The target, protein TonB from Catalinimonas alkaloidigena (possibly a single domain of it): MPEPVGGKAAFGNYLSKTLTYPKLARKEKIQGRVFVEFIVEKDGSLTNARIVKGIGGGCDEEALKAINASSPWIPGKHEGTLTRVRMIIPITFTL

The starting nanobody: QVQLQESGGGLVQPGGSLRLSCAASGTTISTSNLGWYRQAPGKERELVASILSSGIIYYAESVEGRFTISRDNVKNTLYLQMNSLKPEDTAMYYCRDFTRRSWGQGTQVTVSS

This is the structural model for those sequences.
């Protein structure tokens, strides 16, 4: 399975530093998980990022931006061969 | 406009060393996620090493311990020090700025007996 460079802990730290809680979402107390789908290519680049389940308030756009800016990822392997892998990752917004 | 120019490739014997440079213009590399890729004839392009804007570094298993990625923010240049070179390291080497989505034109590294 693909992994972000630096692993899950570094990715969590990256998100905490990068995500901006949108003013509208904070005002309306919108919380939850935004699910972002994307493909990790054989060369570690990310393509086809999109929101598959959002929470609104600007959070979806923030999550998409953060995923796109997180490249490169460590590509996936199947039986030792690099392969394209579709990922769905939850991005959590909590007040 | 962002431009990336690789240099430092060449012909070297097995066990030798080369230092690749990637000079950037039109951008400041200190805020970018950067990487080195290689592509051998008939093979797919592969990520060799990356350095994130945070400073976190990744190496492909095939080069770990032999290659060192670094950057010089004053010269706005990304480096790849390649030691203990093997014939299987022969490839066109490219630098990439992931943040600006830019590629260099490549520099050839040939390791031959």

The site on TonB took in the loop residues Val5 and Gly6, Lys42 and Asp43 beside the strand residue Ser45, and a stretch leading from helical Ala69 and Ser70 into a loop carrying Pro72 and Ile74. Numbering runs sequentially along each chain and follows no antibody scheme. All structures and binding outcomes here were predicted by computation, and none was measured.

At the start, the nanobody's Asn33 in CDR1 hydrogen-bonded to the backbone of TonB Ala69 and Ser71. Its CDR2 residues Leu52, Ile56 and Tyr58 gathered around TonB Val5, with Tyr58 also reaching Ile74, while Phe98 in CDR3 lay against TonB Ser71 and Pro72. From the framework, Tyr37 and Arg45 engaged TonB Asp43, Glu44 paired with TonB Lys42, and Leu47 rested on TonB Pro72. Each round edited the nanobody and was compared with the template, the best design up to that point.

The first round made Leu52Asn in CDR2, and predicted affinity fell. Leucine had rested against TonB Val5, whereas asparagine found no steady partner. The binder's Ile56 also came away from Val5, and its Ser50 settled on TonB Pro72. A polar amide was probably a poor replacement for a hydrocarbon side chain facing a valine.

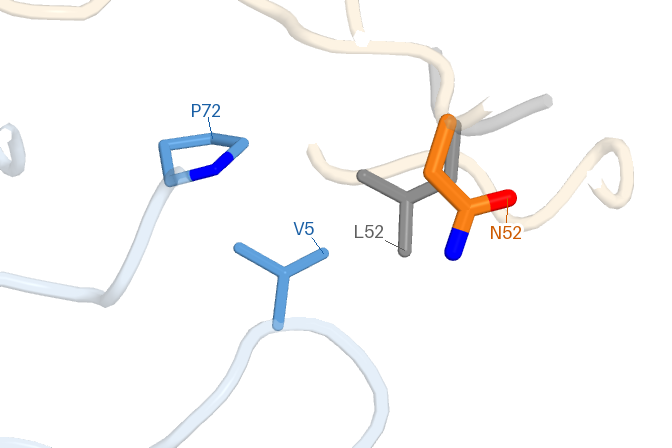
Leu52Asn beside TonB Val5 and Pro72, with the old side chain in gray, the new one in orange and target residues in blue. Only one of the repeated predictions is pictured each time, with dashes for its possible hydrogen bonds; the discussion ignores those that don't recur across predictions.

Arg101Leu, in CDR3, left the modelled interaction about as strong as before. Arginine had only grazed TonB Asn68, and leucine made no lasting contact, so the charge seemed to matter little here. The template stayed as it was.

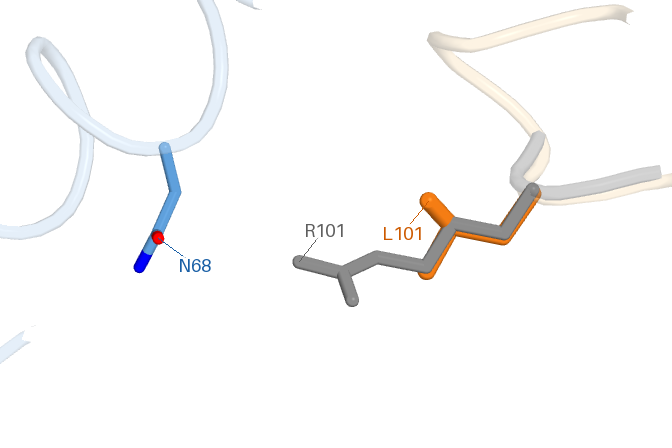
Arg101Leu near TonB Asn68.

Thr31Ser + Ser53Ile, in CDR1 and CDR2 respectively, ranked level with the template and was not kept. Neither position held a steady contact with TonB before or after, which suggests that the added hydrophobic bulk of isoleucine had nothing to bury itself against.

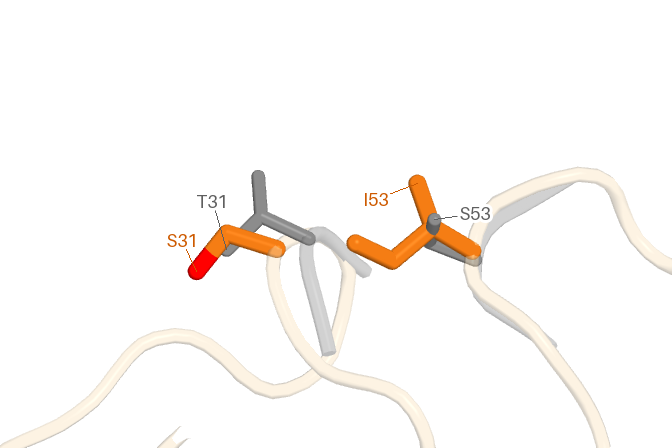
Thr31Ser + Ser53Ile, with no target residue near enough to draw.

Phe98Tyr in CDR3 was predicted to weaken binding sharply. Phenylalanine had lain against TonB Ser71 and Pro72, but the variant could not be placed on the target with confidence. Tyrosine differs only by a hydroxyl, so the ring's tip may have had little tolerance for extra length or polarity.

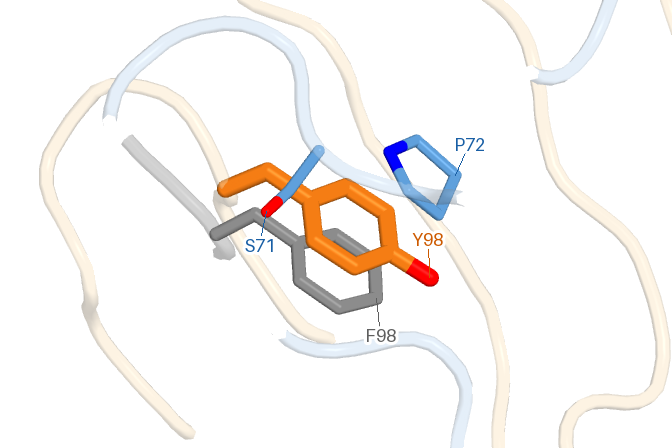
Phe98Tyr with TonB Ser71 and Pro72.

With Asn33Leu + Tyr58Glu, predicted affinity fell steeply. No reliable binding arrangement emerged. Leucine could not supply the side-chain hydrogen bonds that Asn33 in CDR1 had made to TonB Ala69 and Ser71, and glutamate put a charge where the CDR2 ring had covered TonB Val5 and Ile74. Either could have done the damage.

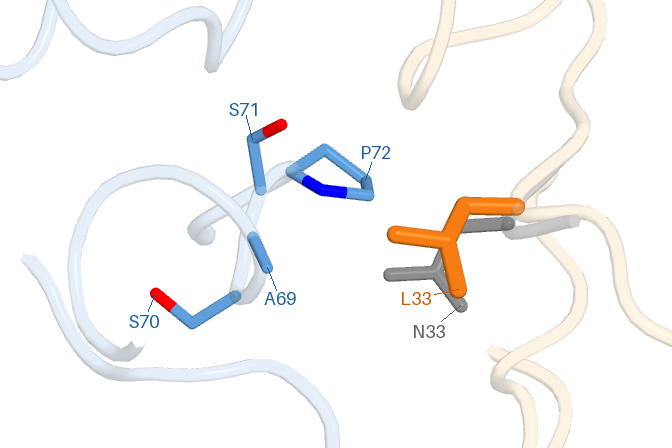
Asn33Leu laid onto the earlier design's pose, with TonB Ala69, Ser70, Ser71 and Pro72.

Ile56Ser in CDR2 ranked better and became the template. Serine touched TonB Val5 just as isoleucine had, so the contacts did not explain the gain. A smaller side chain may simply have fitted more easily beside this loop.

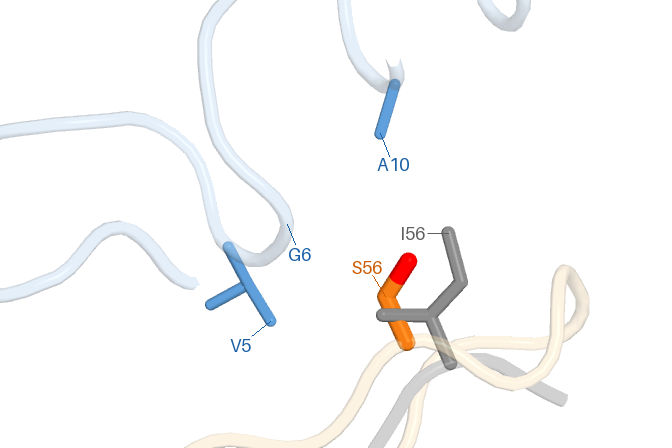
Ile56Ser beside TonB Val5, Gly6 and Ala10.

The modelled interaction became much weaker with Ser56Arg + Tyr58Trp. Serine had sat against TonB Val5 and tyrosine against Val5 and Ile74, whereas the variant had no dependable pose. Both edits enlarged CDR2 side chains, making crowding a plausible cause, though neither could be blamed individually.

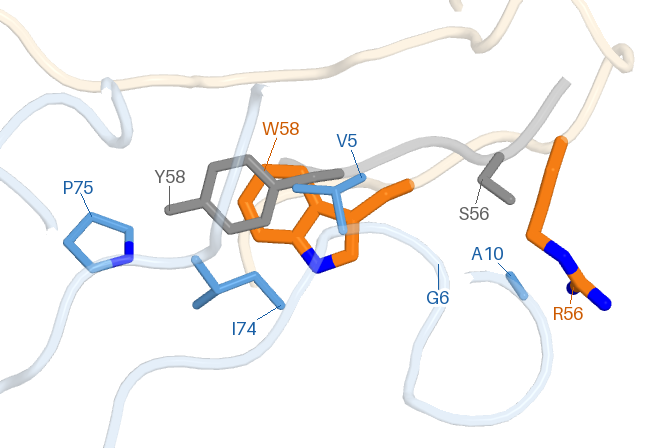
Ser56Arg + Tyr58Trp with TonB Val5, Gly6, Ala10, Ile74 and Pro75.

Arg96Ser, in CDR3, ranked worse. Arginine had merely brushed TonB Ser45, serine had no steady contact, and the binder's Leu47 picked up TonB Asp43. So faint a lost contact hardly accounted for the drop, but the positive charge may have been useful near that aspartate.

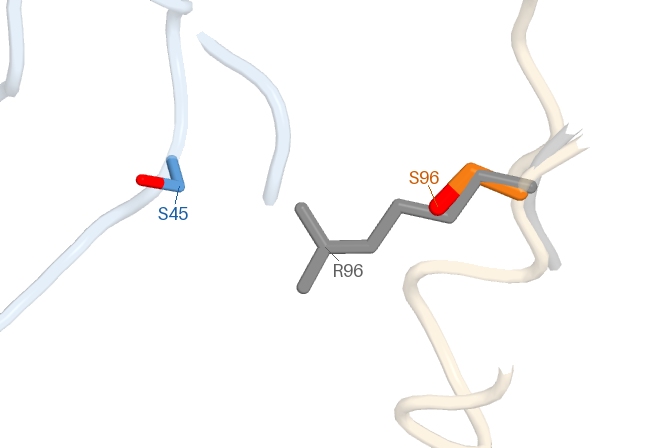
Arg96Ser near TonB Ser45.

Predicted affinity rose with Leu52Met + Tyr58His, and both CDR2 edits entered the template. Methionine kept leucine's contact with TonB Val5 and extended to Pro72, as its longer, flexible nonpolar chain might allow. Histidine lay against TonB Val5 and Ile74 as tyrosine had, and the binder's Leu47 gained a contact with TonB Asp43. This round alone could not divide the credit.

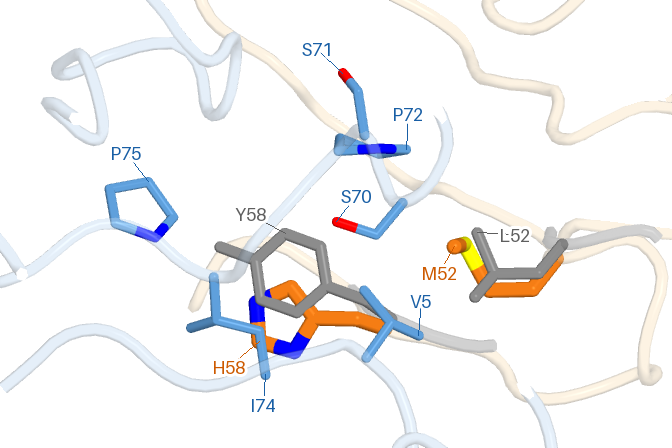
Leu52Met + Tyr58His with TonB Val5, Ser70, Ser71, Pro72, Ile74 and Pro75.

Ser50Leu in CDR2 was predicted to strengthen binding and was carried forward. Serine had scarcely reached TonB Val5 and Pro72, while leucine sat against the proline ring, a natural partner for a nonpolar side chain. The surrounding interface shifted too: the binder's Asn33 met Pro72, and its Arg96 formed a salt bridge with TonB Asp43. Meanwhile Leu47 left TonB Asp43 and Pro72, and His58 left Val5. The gain could have come from the packing, the rearrangement or both.

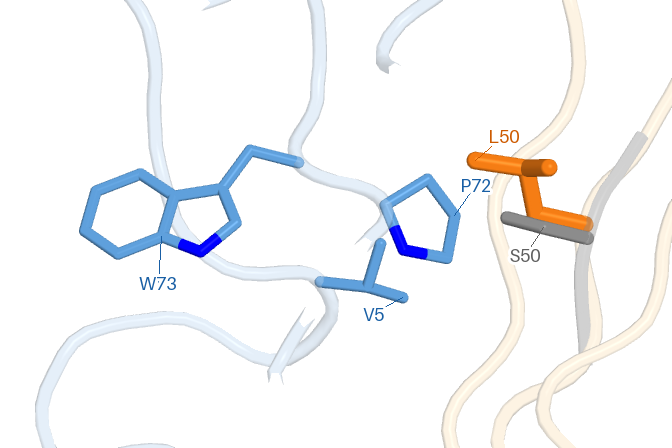
Ser50Leu with TonB Val5, Pro72 and Trp73.

After Leu50Phe, predicted affinity was essentially unchanged, and leucine stayed. The ring kept the contact with TonB Pro72 and added TonB Gly44, while the binder's Leu47 returned to Asp43 and His58 to Val5. However, Asn33 lost Pro72 and the Arg96 salt bridge opened. The gains and losses apparently cancelled, leaving either large hydrophobe acceptable.

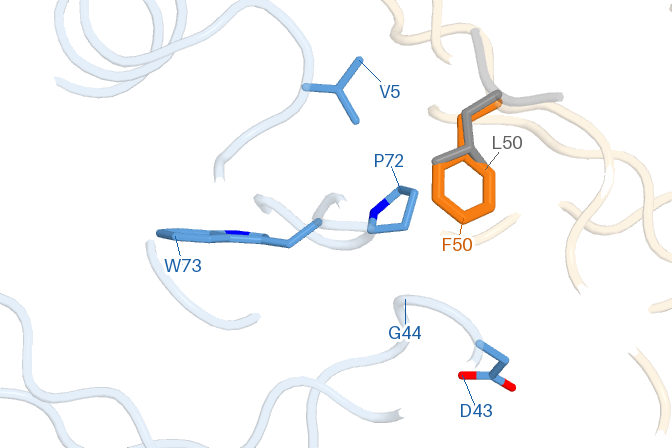
Leu50Phe with TonB Val5, Asp43, Gly44, Pro72 and Trp73.

Ser56Gly + Phe98Tyr ranked far worse. Glycine all but lost serine's contact with TonB Val5. Tyrosine retained the packing that phenylalanine now had on TonB Ser45, Ser71 and Pro72, and even added a hydrogen bond to the backbone of Asp43. Since Phe98Tyr had been costly by itself earlier, the drop could not be assigned to glycine.

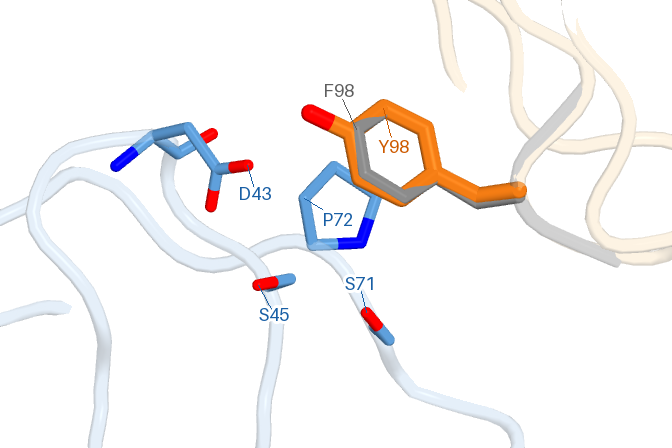
Phe98Tyr with TonB Asp43, Ser45, Ser71 and Pro72.

Phe98Ser made the modelled interaction weaker. Where the ring had covered TonB Ser45, Ser71 and Pro72, serine only skimmed the latter two. The binder's Tyr37 lost its hydrogen bond to TonB Asp43, Arg96 lost its salt bridge and Asn33 left Pro72, although His58 regained Val5. The ring thus appeared to help hold its neighbours in place as well as providing contact itself.

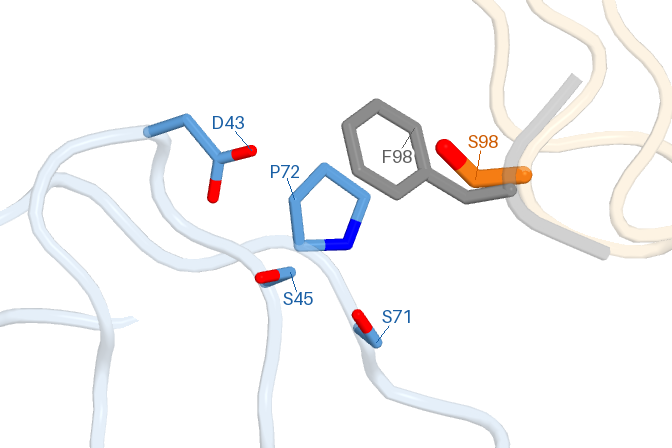
Phe98Ser with TonB Asp43, Ser45, Ser71 and Pro72.

Asn33His + Phe98Ile brought a large fall in predicted affinity. The complex was too uncertain for new contacts to be read. Both original residues had touched TonB Pro72, and Asn33 had also bonded to the backbone of Ala69 and Ser71. A bulkier imidazole might have missed that bonding geometry, and branched isoleucine might have fitted badly in place of a flat ring, but the two effects were inseparable.

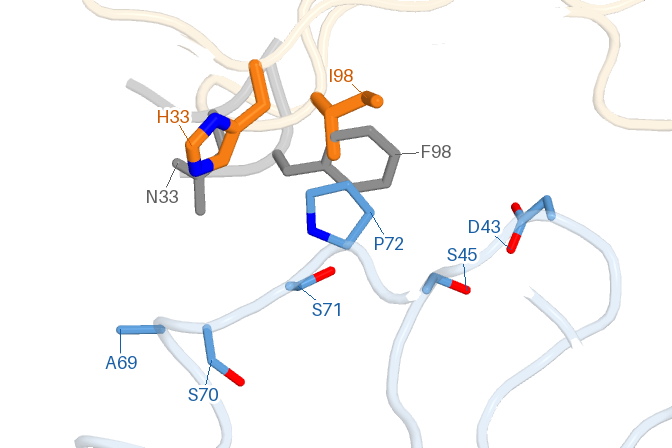
Asn33His + Phe98Ile with TonB Asp43, Ser45, Ala69, Ser70, Ser71 and Pro72.

Arg96Asn was predicted to weaken binding greatly. The salt bridge to TonB Asp43 disappeared, and the shorter, neutral asparagine made no steady contact in its place. Together with the earlier serine result, this pointed to a need for reach and positive charge at this CDR3 position.

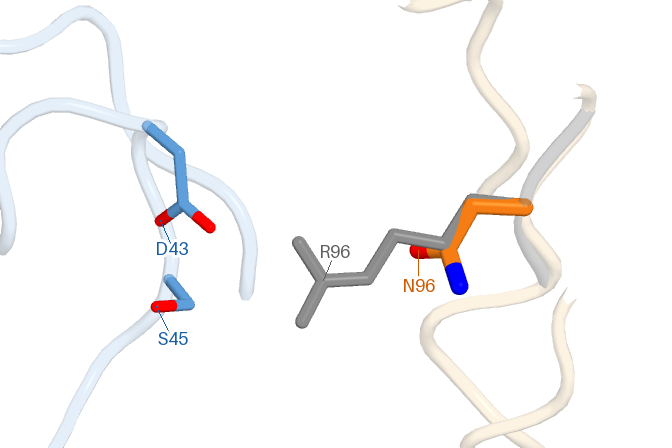
Arg96Asn with TonB Asp43 and Ser45.

His58Tyr, restoring the starting residue, ranked about the same, so histidine remained. Either ring lay against TonB Ile74. This hinted that methionine had supplied the gain from Leu52Met + Tyr58His, although the template had since acquired Leu50.

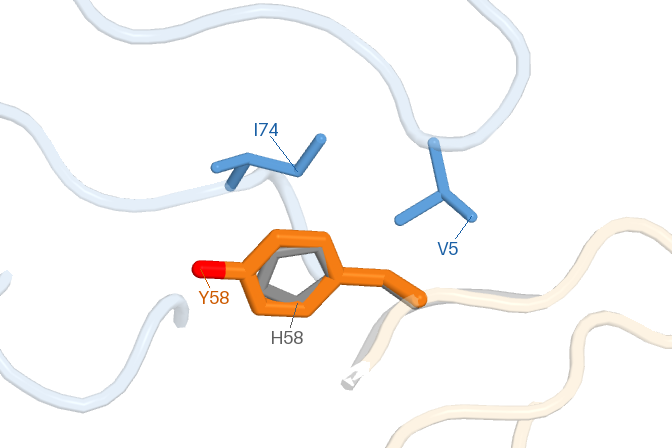
His58Tyr with TonB Val5 and Ile74.

Predicted affinity fell with Leu50Thr + Ser56Asn. Threonine still touched TonB Pro72, and asparagine reached Gly6 as well as Val5. The binder's Leu47 and His58 regained TonB Asp43 and Val5 respectively, while Asn33 left Pro72 and the Arg96 salt bridge broke. Leu50Phe had caused the same shifts without penalty, so the cause may instead have been less nonpolar bulk at position 50 or a larger side chain at 56.

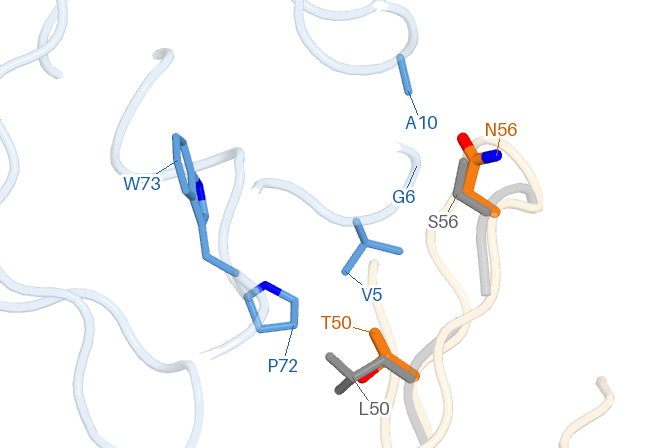
Leu50Thr + Ser56Asn with TonB Val5, Gly6, Ala10, Pro72 and Trp73.

Phe98Tyr, made alone on the current template, left the modelled interaction far weaker. Tyrosine hydrogen-bonded to the backbone of TonB Asp43 and stayed against Ser45 and Pro72, but lost phenylalanine's contact with Ser71. The hydroxyl may have displaced the ring or cost more to bury than its bond repaid. A new hydrogen bond was no guarantee of better predicted binding.

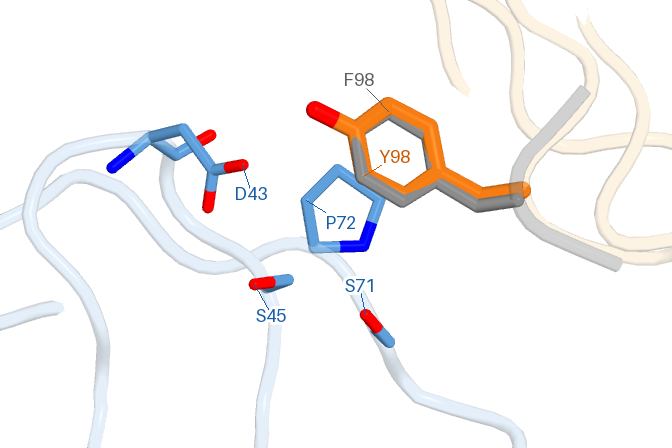
Phe98Tyr with TonB Asp43, Ser45, Ser71 and Pro72.

The best design overall carried Ser50Leu + Leu52Met + Ile56Ser + Tyr58His, all in CDR2. It ranked far better than the start, and its interface was predicted with confidence.

Its sequence: QVQLQESGGGLVQPGGSLRLSCAASGTTISTSNLGWYRQAPGKERELVALIMSSGSIHYAESVEGRFTISRDNVKNTLYLQMNSLKPEDTAMYYCRDFTRRSWGQGTQVTVSS

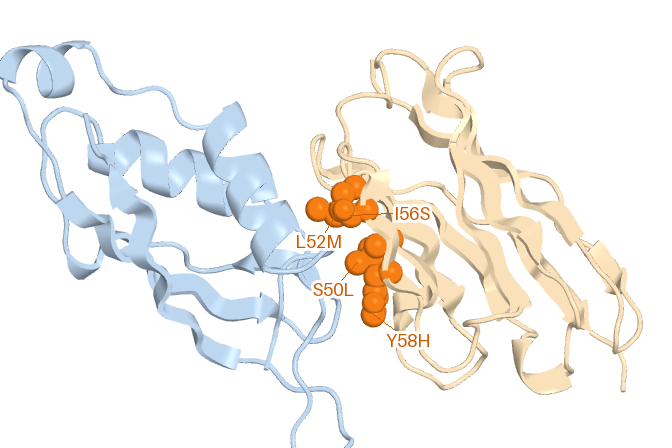
The whole final complex, with TonB in pale blue, the nanobody in pale orange and the side chains that differ from the start as orange spheres.

The predictions favored a binder that surrounded TonB Pro72 with nonpolar side chains: phenylalanine at 98, leucine or phenylalanine at 50, and methionine at 52, which also covered TonB Val5. Beside these, they favored a small serine at 56 and a histidine or tyrosine ring at 58 against TonB Ile74.

Around this core, the favored polar contacts were Arg96 paired with TonB Asp43 and Asn33 bonded to the backbone of TonB Ala69 and Ser71, though Asn33 was never edited alone. The framework, never edited at all, contributed Tyr37 against TonB Asp43, Leu47 against Pro75, and salt bridges from Glu44 to Lys42 and from Glu61 to Lys77.

The predictions argued most strongly against tyrosine at 98, and also against serine there, short neutral residues at 96 and asparagine at 52. Enlarging 56 and 58 together was disfavored as well, while the edits tried at 31, 53 and 101 offered no predicted gain.